# Antibody substitutions against archaeal ribosomal protein eL33

The target is eL33, an archaeal protein of the large ribosomal subunit. The site is mostly β-strand, with neighboring loops and a little helix, and mixes hydrophobic side chains with charged ones.

Target sequence: MKGIILNYARGKHNQRNHHMLIEIEGVKSREEASRFIGRKVIWKSKTGKKIMGKIVKPHGEKGVVRARFDIGLPGQALGDEVLIR

Starting antibody Fv: VH: EVQLQESGPSLVKPSQTLSLTCSVTGDSITDTLWSWIRKFPGNKLEYMGYIGPEGNTYYHPSLKSRISITRDTSKNQYYLQLNSVTTEDTATYYCARYNYMYWGQGTSVTVSS VL: DIVLTQSPATLSVTPGDSVSLSCRASQSIDEFLHWYQQKSHESPRLLIKYANTRASGIPSRFSGSGSGTDFTLSINSVETEDFGMYFCQQTINQLRTFGGGTKLEIK

Structure prediction before any mutation:
């Protein structure tokens, strides 16, 4: 399963880049997006470095979710594809 | 059902700014990433950049000093501005949805004196 | 930068022939490779996503294969409407680079 990193997720205490908004391919509703809660997300840099994360909740009414990554993603990760397992 | 339509001038003089509009129906420009792509004479495609849900942008490094992508969410439109154009910027310009690749028809732009 | 090299540049065939178009990446892009068709005066049309998955509404005569650096688009029994340009695109990173294209033309 694939997704696209849309932006850093903003929250009440958010200056950290550990949280990302991800659009999940083929998912069109919040209900469908909720089925992905707890799944692993993998971002791979151009040089092959992997950063792992986990989907924590739906965002909005469509196929977007919030994921928390183990370490903050660099700005070049915006617009990149991720694997969802 | 998602439809995109480019509009703007077909002729721009060197050193001026190219300004294009993409009008989107069937989806909200605040929900995902929205792109500009161009095709040069000779069929070479170049990804120019995108604008995202909160106005966050990405620009191709070769264009970064000259490009601006903006939006008006009340009109469900996003825009391309390319400054200081030369004849090498002559191309067909497309707007497109980032992940599912819904494309506009394209608009042909010639940069010439 | 990731470079995608498409070959051949031009492929001349008779309707009914089967063909293969190549896209080679300068470094691994895993399965993040997509194929587009573009006919004269039309917008690009997504054919294959993620190396091997046909987009909705694409005829079964189109198929894709490969991973890593070497990718192939196959057209089984070319039809007259298939003539035009074919592009590959990588999406493993934000550059989202396109290949130079293969022109499929009638012999």
């Amino acid at each position: 399963m694939k997704g696209i990193i849309l932006n850093y997720a903003r929250g009440k205490h958010n200056q950290r880049n550990h949280h990302m908004l991800i659009e999940i391919e083929g998912v069109k509703s919040r209900e469908e997006a909720s089925r992905f809660i707890g799944r692993k997300v993998i971002w791979k840099s151009k040089t092959g470095k992997k950063i792992m994360g986990k989907i924590v909740k739906p965002h909005g009414e469509k196929g977007v979710v919030r994921a928390r990554f183990d370490i903050g993603l660099p700005g070049q990760a915006l617009g990149d594809e991720v694997l969802i397992r | 059902e998602v439809q995109l339509q480019e509009s703007g001038p077909s002729l721009v003089k060197p050193s001026q700014t190219l300004s294009l509009t993409c009008s989107v129906t069937g989806d909200s420009i605040t929900d995902t990433l929205w792109s500009w792509i161009r095709k040069f004479p000779g069929n070479k495609l170049e990804y120019m950049g995108y604008i995202g849900p909160e106005g966050n942008t990405y620009y191709h490094p070769s264009l970064k000093s000259r490009i601006s992508i903006t939006r008006d969410t009340s009109k469900n439109q996003y825009y391309l501005q390319l400054n200081s154009v030369t004849t090498e910027d002559t191309a067909t310009y497309y707007c497109a949805r980032y992940n599912y690749m819904y494309w506009g028809q394209g608009t042909s732009v010639t940069v010439s004196s | 930068d990731i470079v995608l090299t498409q070959s051949p540049a031009t492929l001349s065939v008779t309707p009914g022939d089967s063909v293969s178009l190549s896209c080679r990446a300068s470094q691994s892009i895993d399965e993040f490779l997509h194929w587009y068709q573009q006919k004269s005066h039309e917008s690009p049309r997504l054919l294959i996503k993620y190396a091997n998955t046909r987009a909705s509404g694409i005829p079964s005569r189109f198929s894709g294969s490969g991973s890593g650096t070497d990718f192939t688009l196959s057209i089984n029994s070319v039809e007259t409407e298939d003539f035009g340009m074919y592009f590959c695109q990588q999406t493993i990173n934000q550059l989202r680079t396109f290949g130079g294209g293969t022109k499929l033309e009638i012999k």

All structures and binding outcomes here come from computation, not measurement. Numbering runs sequentially along each chain, and antibody residues are marked heavy or light. Each mutant is built on and compared with the current lead, initially the starting design.

## CDR3, CDR1 and their surroundings

Q: What does heavy Asn99Val do in CDR-H3?

A: It is disfavored by the calculation. The asparagine packs against target Ile4, and the mutant has no reliable pose. Valine would seem to suit a hydrophobic neighbor, so the contacts leave this unexplained.

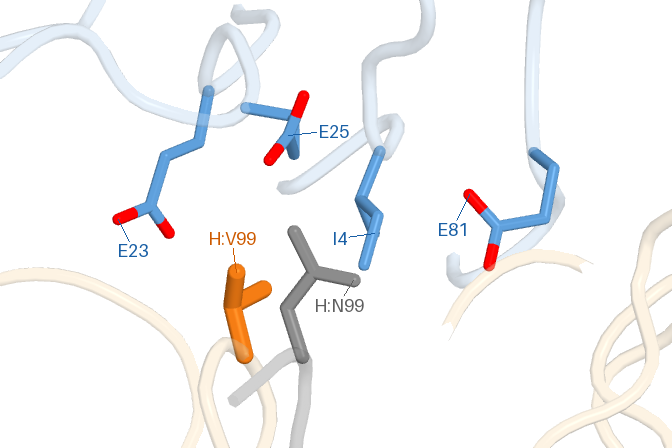
Heavy Asn99Val near target Ile4 and Glu23, with the old side chain gray, the new one orange and target residues blue. Dashes in these pictures mark polar contacts in a single prediction; the text goes by what most predictions agree on, which may be fewer bonds.

Q: How does light His34Asn in CDR-L1 fare?

A: By the model, it is far less likely to bind. The histidine only grazes target Glu81, yet the mutant cannot be placed with confidence. The ring may support neighboring loops.

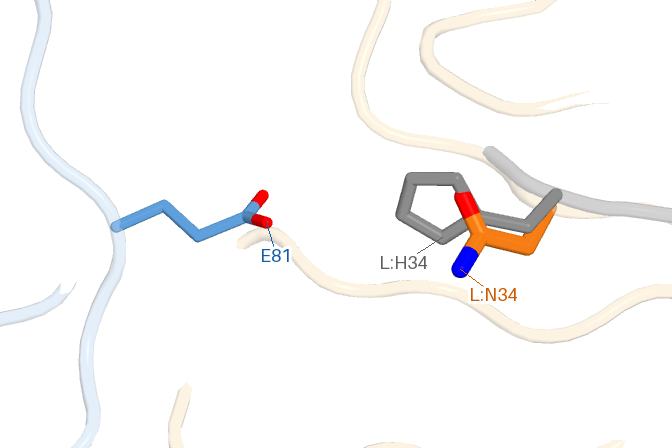
Light His34Asn, overlaid on the lead's pose, with target Glu81.

Q: What follows from light Glu31Phe in the same loop?

A: The calculation strongly disfavors it. Glutamate packs against target Lys2 and forms a salt bridge with it. Phenylalanine cannot pair with that charge, which may explain why no dependable pose emerges.

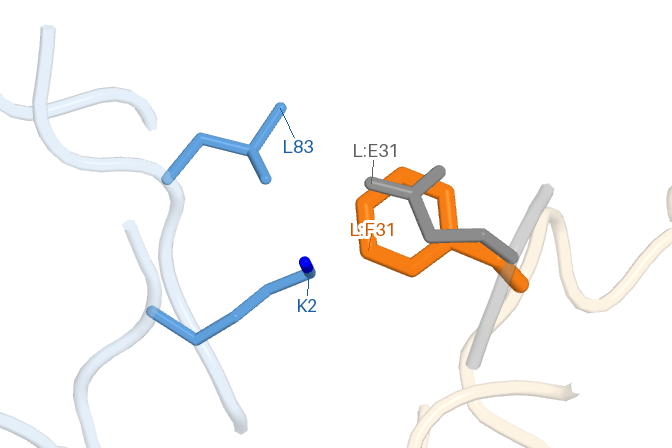
Light Glu31Phe with target Lys2 and Leu83.

Q: And heavy Leu33His in CDR-H1?

A: Binding becomes much less likely in the model, and the pose is uncertain. Leucine rests against target Leu6, a hydrophobic pairing that a polar ring probably serves poorly.

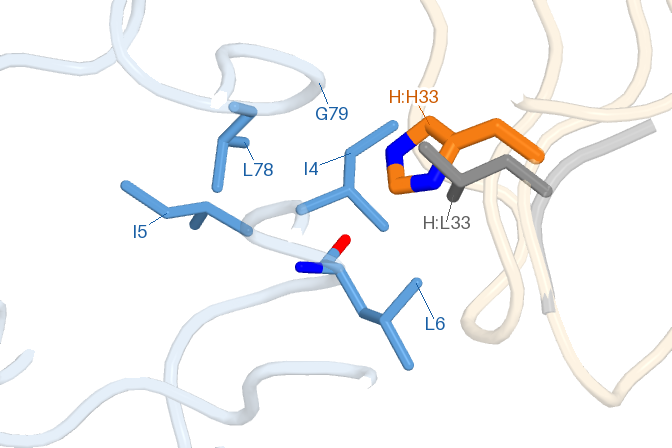
Heavy Leu33His with target Ile4, Leu6 and Leu78.

## The CDR2 loops and other contacts

Q: What is the effect of heavy Tyr50Trp in CDR-H2?

A: This mutant is more likely to bind, by the model, and becomes the current lead. Tyrosine hydrogen-bonds to the target's Leu78 backbone and lies against Gly79, whereas tryptophan packs on Leu78. Its broader nonpolar face may outweigh both the lost bond and heavy Asn56's lost packing on target Asn7.

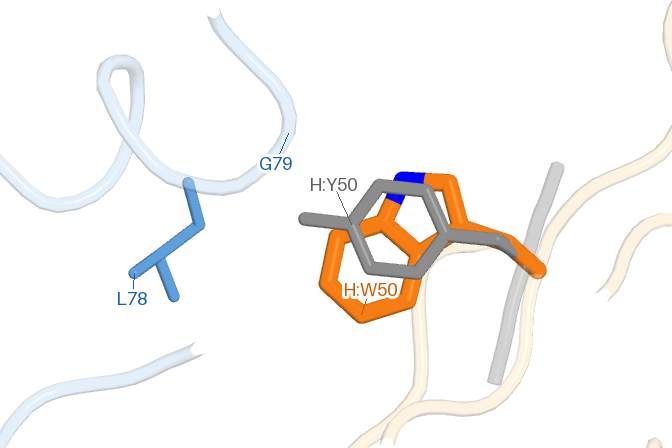
Heavy Tyr50Trp with target Leu78 and Gly79.

Q: What about light Tyr50Ile in CDR-L2?

A: It is heavily disfavored by the calculation, with no trustworthy pose. This tyrosine packs against target Lys2 and Glu81 and hydrogen-bonds to the latter. Isoleucine has neither the ring nor the hydroxyl, and either could matter.

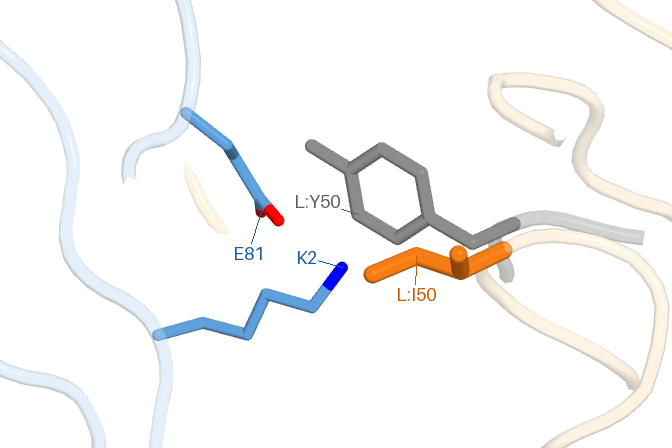
Light Tyr50Ile, overlaid on the lead's pose, with target Lys2 and Glu81.

Q: How does heavy Asn56Gln in CDR-H2 compare?

A: The calculation favors it, and it is carried forward. Asparagine now only brushes target Leu6 and Asn7. Glutamine, one carbon longer, seems to bridge the gap, bonding to the Leu6 backbone and packing on Asn7. Light Gln94 also gains contact with target Gln76.

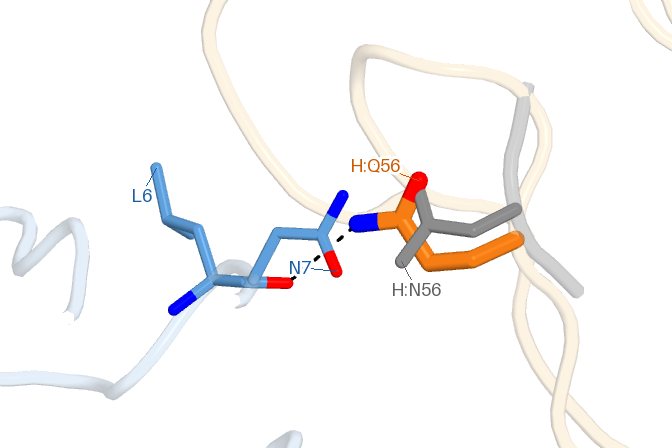
Heavy Asn56Gln with target Leu6 and Asn7.

Q: What happens with heavy Leu33Gln/light Tyr50Phe/light Arg96Lys?

A: The model finds binding far less likely and gives no firm pose. In the lead, the leucine meets target Leu6, the tyrosine contacts target Lys2, Glu25 and Glu81, and the CDR-L3 arginine skims target Gly79. Losing hydrophobic packing or the hydroxyl's bond to Glu81 could hurt, but no single substitution can be blamed.

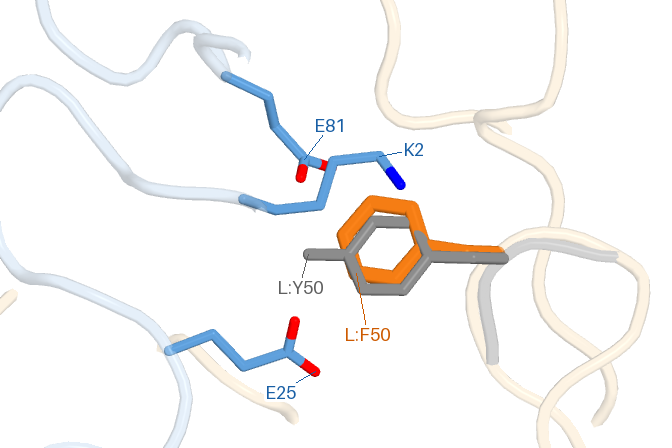
Light Tyr50Phe, overlaid on the lead's pose, with target Lys2, Glu25 and Glu81.

## CDR-H1 and the CDR3 loops

Q: Where does heavy Asp31Asn leave the design?

A: It is about as likely to bind, by the model, so the lead stays. Aspartate packs and forms a salt bridge with target Lys62, which neutral asparagine hardly touches. Heavy Asp27 loses its bridge to Lys62 too, suggesting that these charge pairs contribute little.

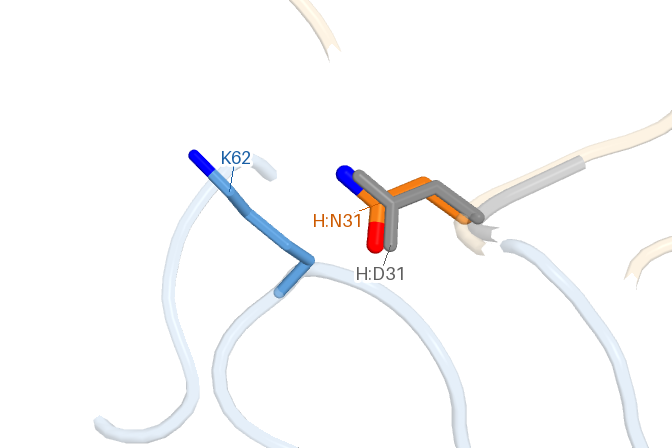
Heavy Asp31Asn with target Lys62.

Q: What does heavy Thr32Tyr do next door?

A: The calculation disfavors it. Threonine's hydrogen bond to target Glu23 gives way to ring packing, and heavy Asp31 loses hold of target Lys62. A compact hydrogen-bond donor probably suits the carboxylate better.

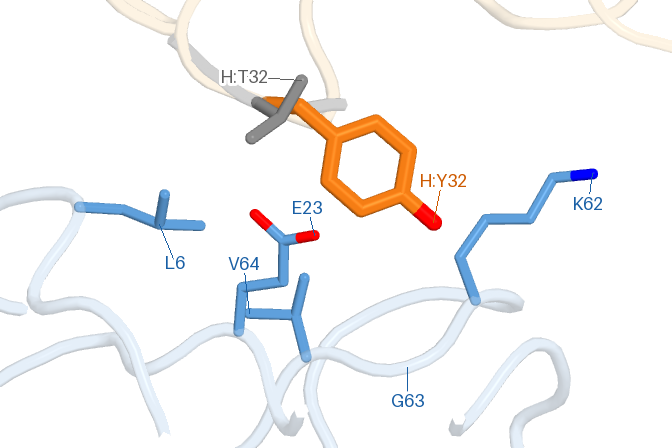
Heavy Thr32Tyr with target Leu6, Glu23 and Lys62.

Q: What comes of light Gln94Arg in CDR-L3?

A: Modelled binding becomes more likely, making this the current lead. Glutamine packs on target Gln76 and bonds to the Leu78 backbone. Arginine keeps the Gln76 contact, bonds to the target's Gly75 backbone instead, packs on Gly79 and uses its own backbone to bond with Asp80. Its greater reach may be what helps.

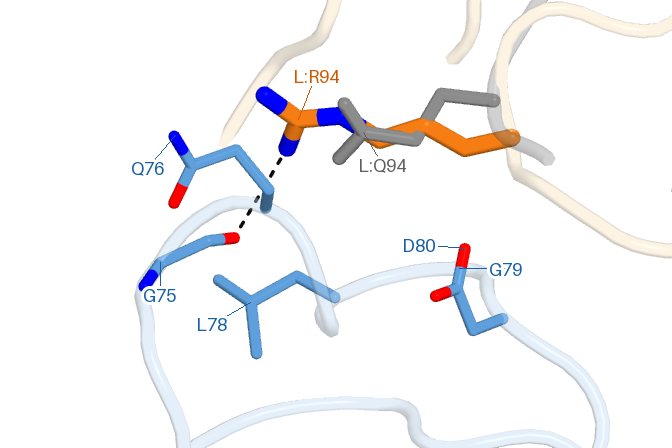
Light Gln94Arg with target Gly75, Gln76, Leu78, Gly79 and Asp80.

Q: How does heavy Glu54Ser/Asn99Val/Tyr100Asn fare?

A: The combination is favored by the calculation, and all three substitutions are kept. In CDR-H2, serine preserves glutamate's hydrogen bond to target Asn7. Heavy Asn99 and Tyr100 have no stable target contacts in the preceding lead, whereas valine packs on target Ile4 and Glu23, and the new asparagine bonds to the target's Gly26 backbone. Heavy Tyr102 gains a bond to target Lys28, while heavy Asp31 releases target Lys62 and heavy Trp50 loses packing on target Gly79.

Since valine alone was disfavored earlier, its effect appears to depend on context, and the credit belongs to the set.

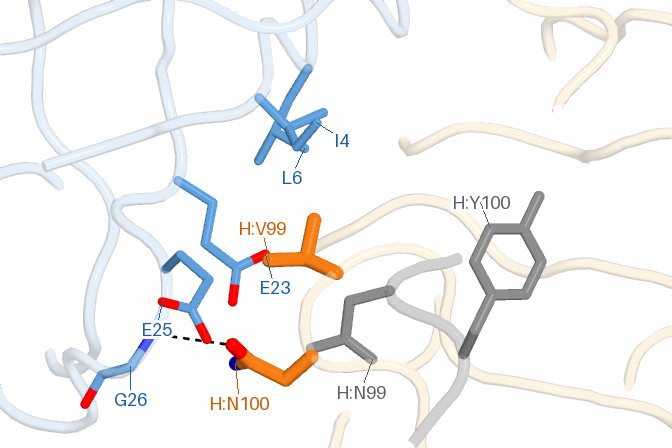
Heavy Asn99Val/Tyr100Asn with target Ile4, Glu23 and Gly26.

Q: What if heavy Val99Thr follows?

A: The calculation shows no clear preference, and valine stays. Threonine has a similar shape but is more polar, and it scarcely meets target Ile4 and Glu23. The bonds to target Gly26 and Lys28 and heavy Leu33's packing on target Leu6 disappear, while heavy Asp31 regains its salt bridge. Valine's packing therefore seems dispensable.

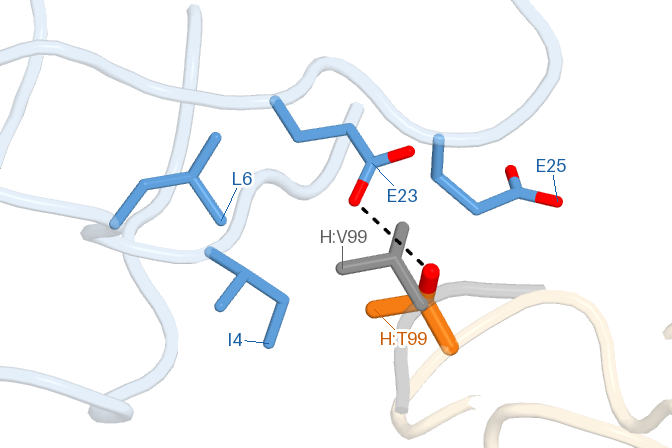
Heavy Val99Thr with target Ile4 and Glu23.

Q: What is the result of heavy Thr32Pro?

A: It is much less likely to bind, by the model. Threonine's bond to target Glu23 goes, and proline makes no lasting contact. Proline cannot donate a hydrogen bond and may also distort CDR-H1.

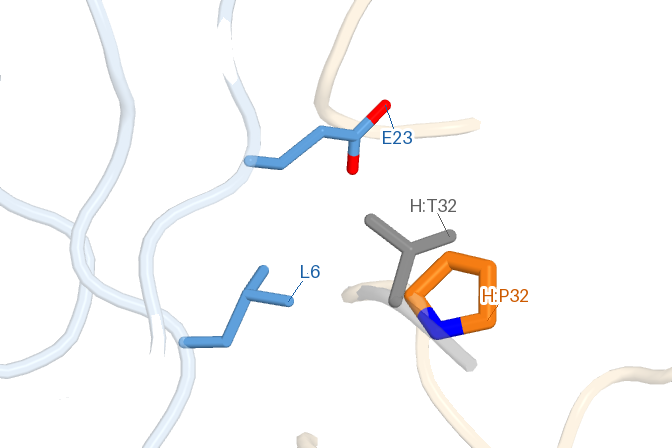
Heavy Thr32Pro with target Leu6 and Glu23.

Q: And heavy Arg97Gly in CDR-H3?

A: The calculation weighs heavily against it. Arginine forms a salt bridge with target Glu23, while glycine holds no contact. The bonds to target Gly26 and Lys28 also vanish, though heavy Asp31 pairs with target Lys62 again. Lost charge and a looser loop may both contribute.

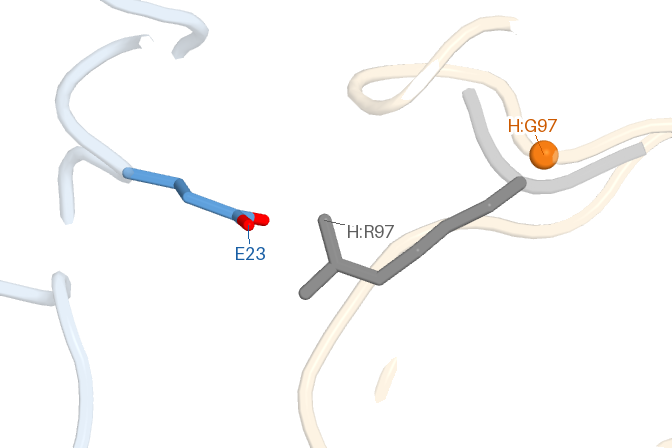
Heavy Arg97Gly with target Glu23.

## Across the light and heavy loops

Q: What does light Glu31Arg/Tyr50Pro/Thr91Leu do?

A: This mutant is strongly disfavored by the calculation. Arginine and proline keep none of their predecessors' steady contacts with target Lys2 and Glu81, and leucine in CDR-L3 lacks threonine's bond to Glu81. Light Asp30, Phe32 and Lys49 also lose contacts, while heavy Trp50 and light Arg94 gain some. Repulsion from Lys2 and lost bonds to Glu81 are plausible causes, but cannot be separated.

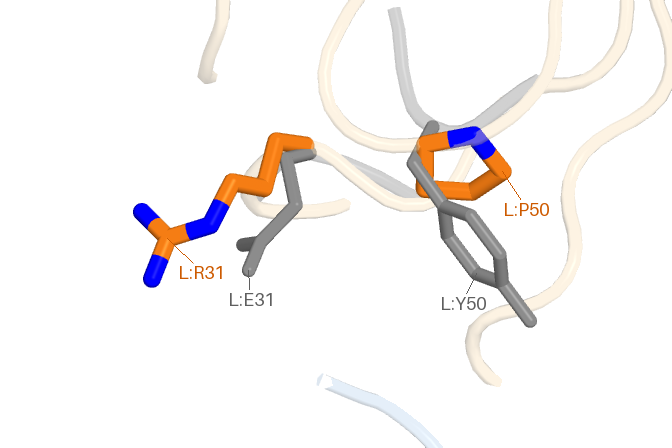
Light Glu31Arg/Tyr50Pro, with the earlier binder overlaid on the new pose and no target residue near enough to draw.

Q: How does heavy Gln56Phe compare?

A: By the model, binding is far less likely, and no convincing pose is found. Glutamine now only lightly touches target Leu6, Asn7 and Leu78, so lost contacts explain little. A bulky ring may fit this partly polar spot badly.

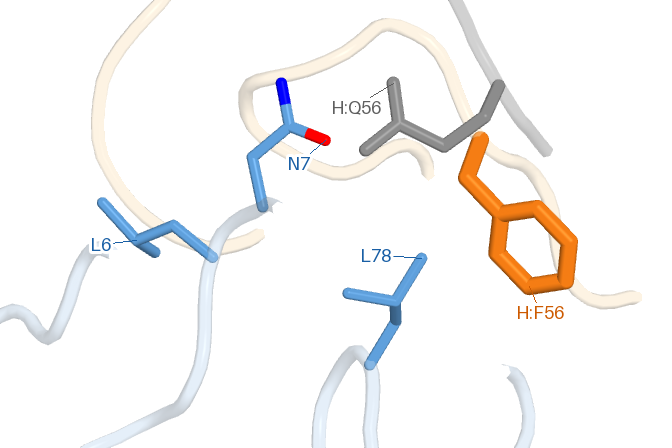
Heavy Gln56Phe, overlaid on the lead's pose, with target Leu6, Asn7 and Leu78.

Q: What about heavy Asp31Ile?

A: The modelled likelihood of binding is essentially unchanged, and aspartate is retained. Both side chains merely graze target Leu6 and Val64, consistent with a tolerant position.

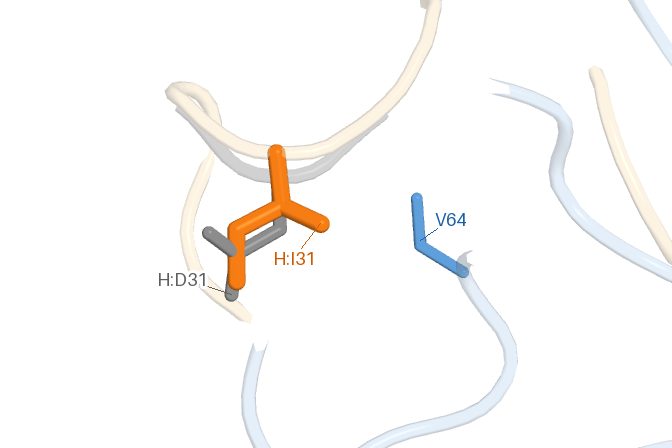
Heavy Asp31Ile with target Val64.

## What this target wants

The best design carries heavy Tyr50Trp/Glu54Ser/Asn56Gln/Asn99Val/Tyr100Asn and light Gln94Arg. The calculation strongly favors it over the start, and its predicted interface is confident.

Final sequence: VH: EVQLQESGPSLVKPSQTLSLTCSVTGDSITDTLWSWIRKFPGNKLEYMGWIGPSGQTYYHPSLKSRISITRDTSKNQYYLQLNSVTTEDTATYYCARYVNMYWGQGTSVTVSS VL: DIVLTQSPATLSVTPGDSVSLSCRASQSIDEFLHWYQQKSHESPRLLIKYANTRASGIPSRFSGSGSGTDFTLSINSVETEDFGMYFCQQTINRLRTFGGGTKLEIK

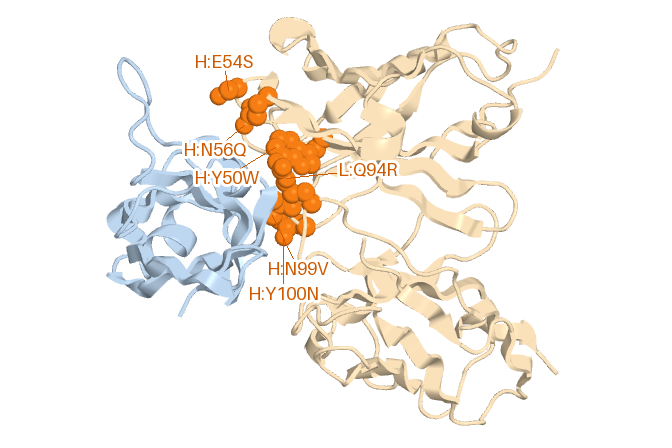
The final complex, with the target pale blue, the binder pale orange and side chains that differ from the start as orange spheres.

The predictions favor satisfying the target's central charges. Target Glu23 pairs with heavy Arg97 and a small donor, heavy Thr32. Target Lys2 and Glu81 are served by acidic light Glu31 and by light Tyr50 and Thr91, both with hydroxyls, although Thr91 was never changed alone.

They also favor hydrophobic heavy Leu33 against target Leu6, a broad ring at heavy 50 against target Leu78, a flexible amide at heavy 56 and arginine at light 94 beside target Gln76. Heavy Ser54, Val99 and Asn100 are supported as a group, while heavy 31 tolerates varied chemistry.

The predictions argue against polar replacements at heavy 33, tyrosine or proline at heavy 32, glycine at heavy 97 and removing the acid at light 31 or the tyrosine at light 50. They also disfavor asparagine at light 34 and phenylalanine at heavy 56, so even a residue with little target contact may not be free to change.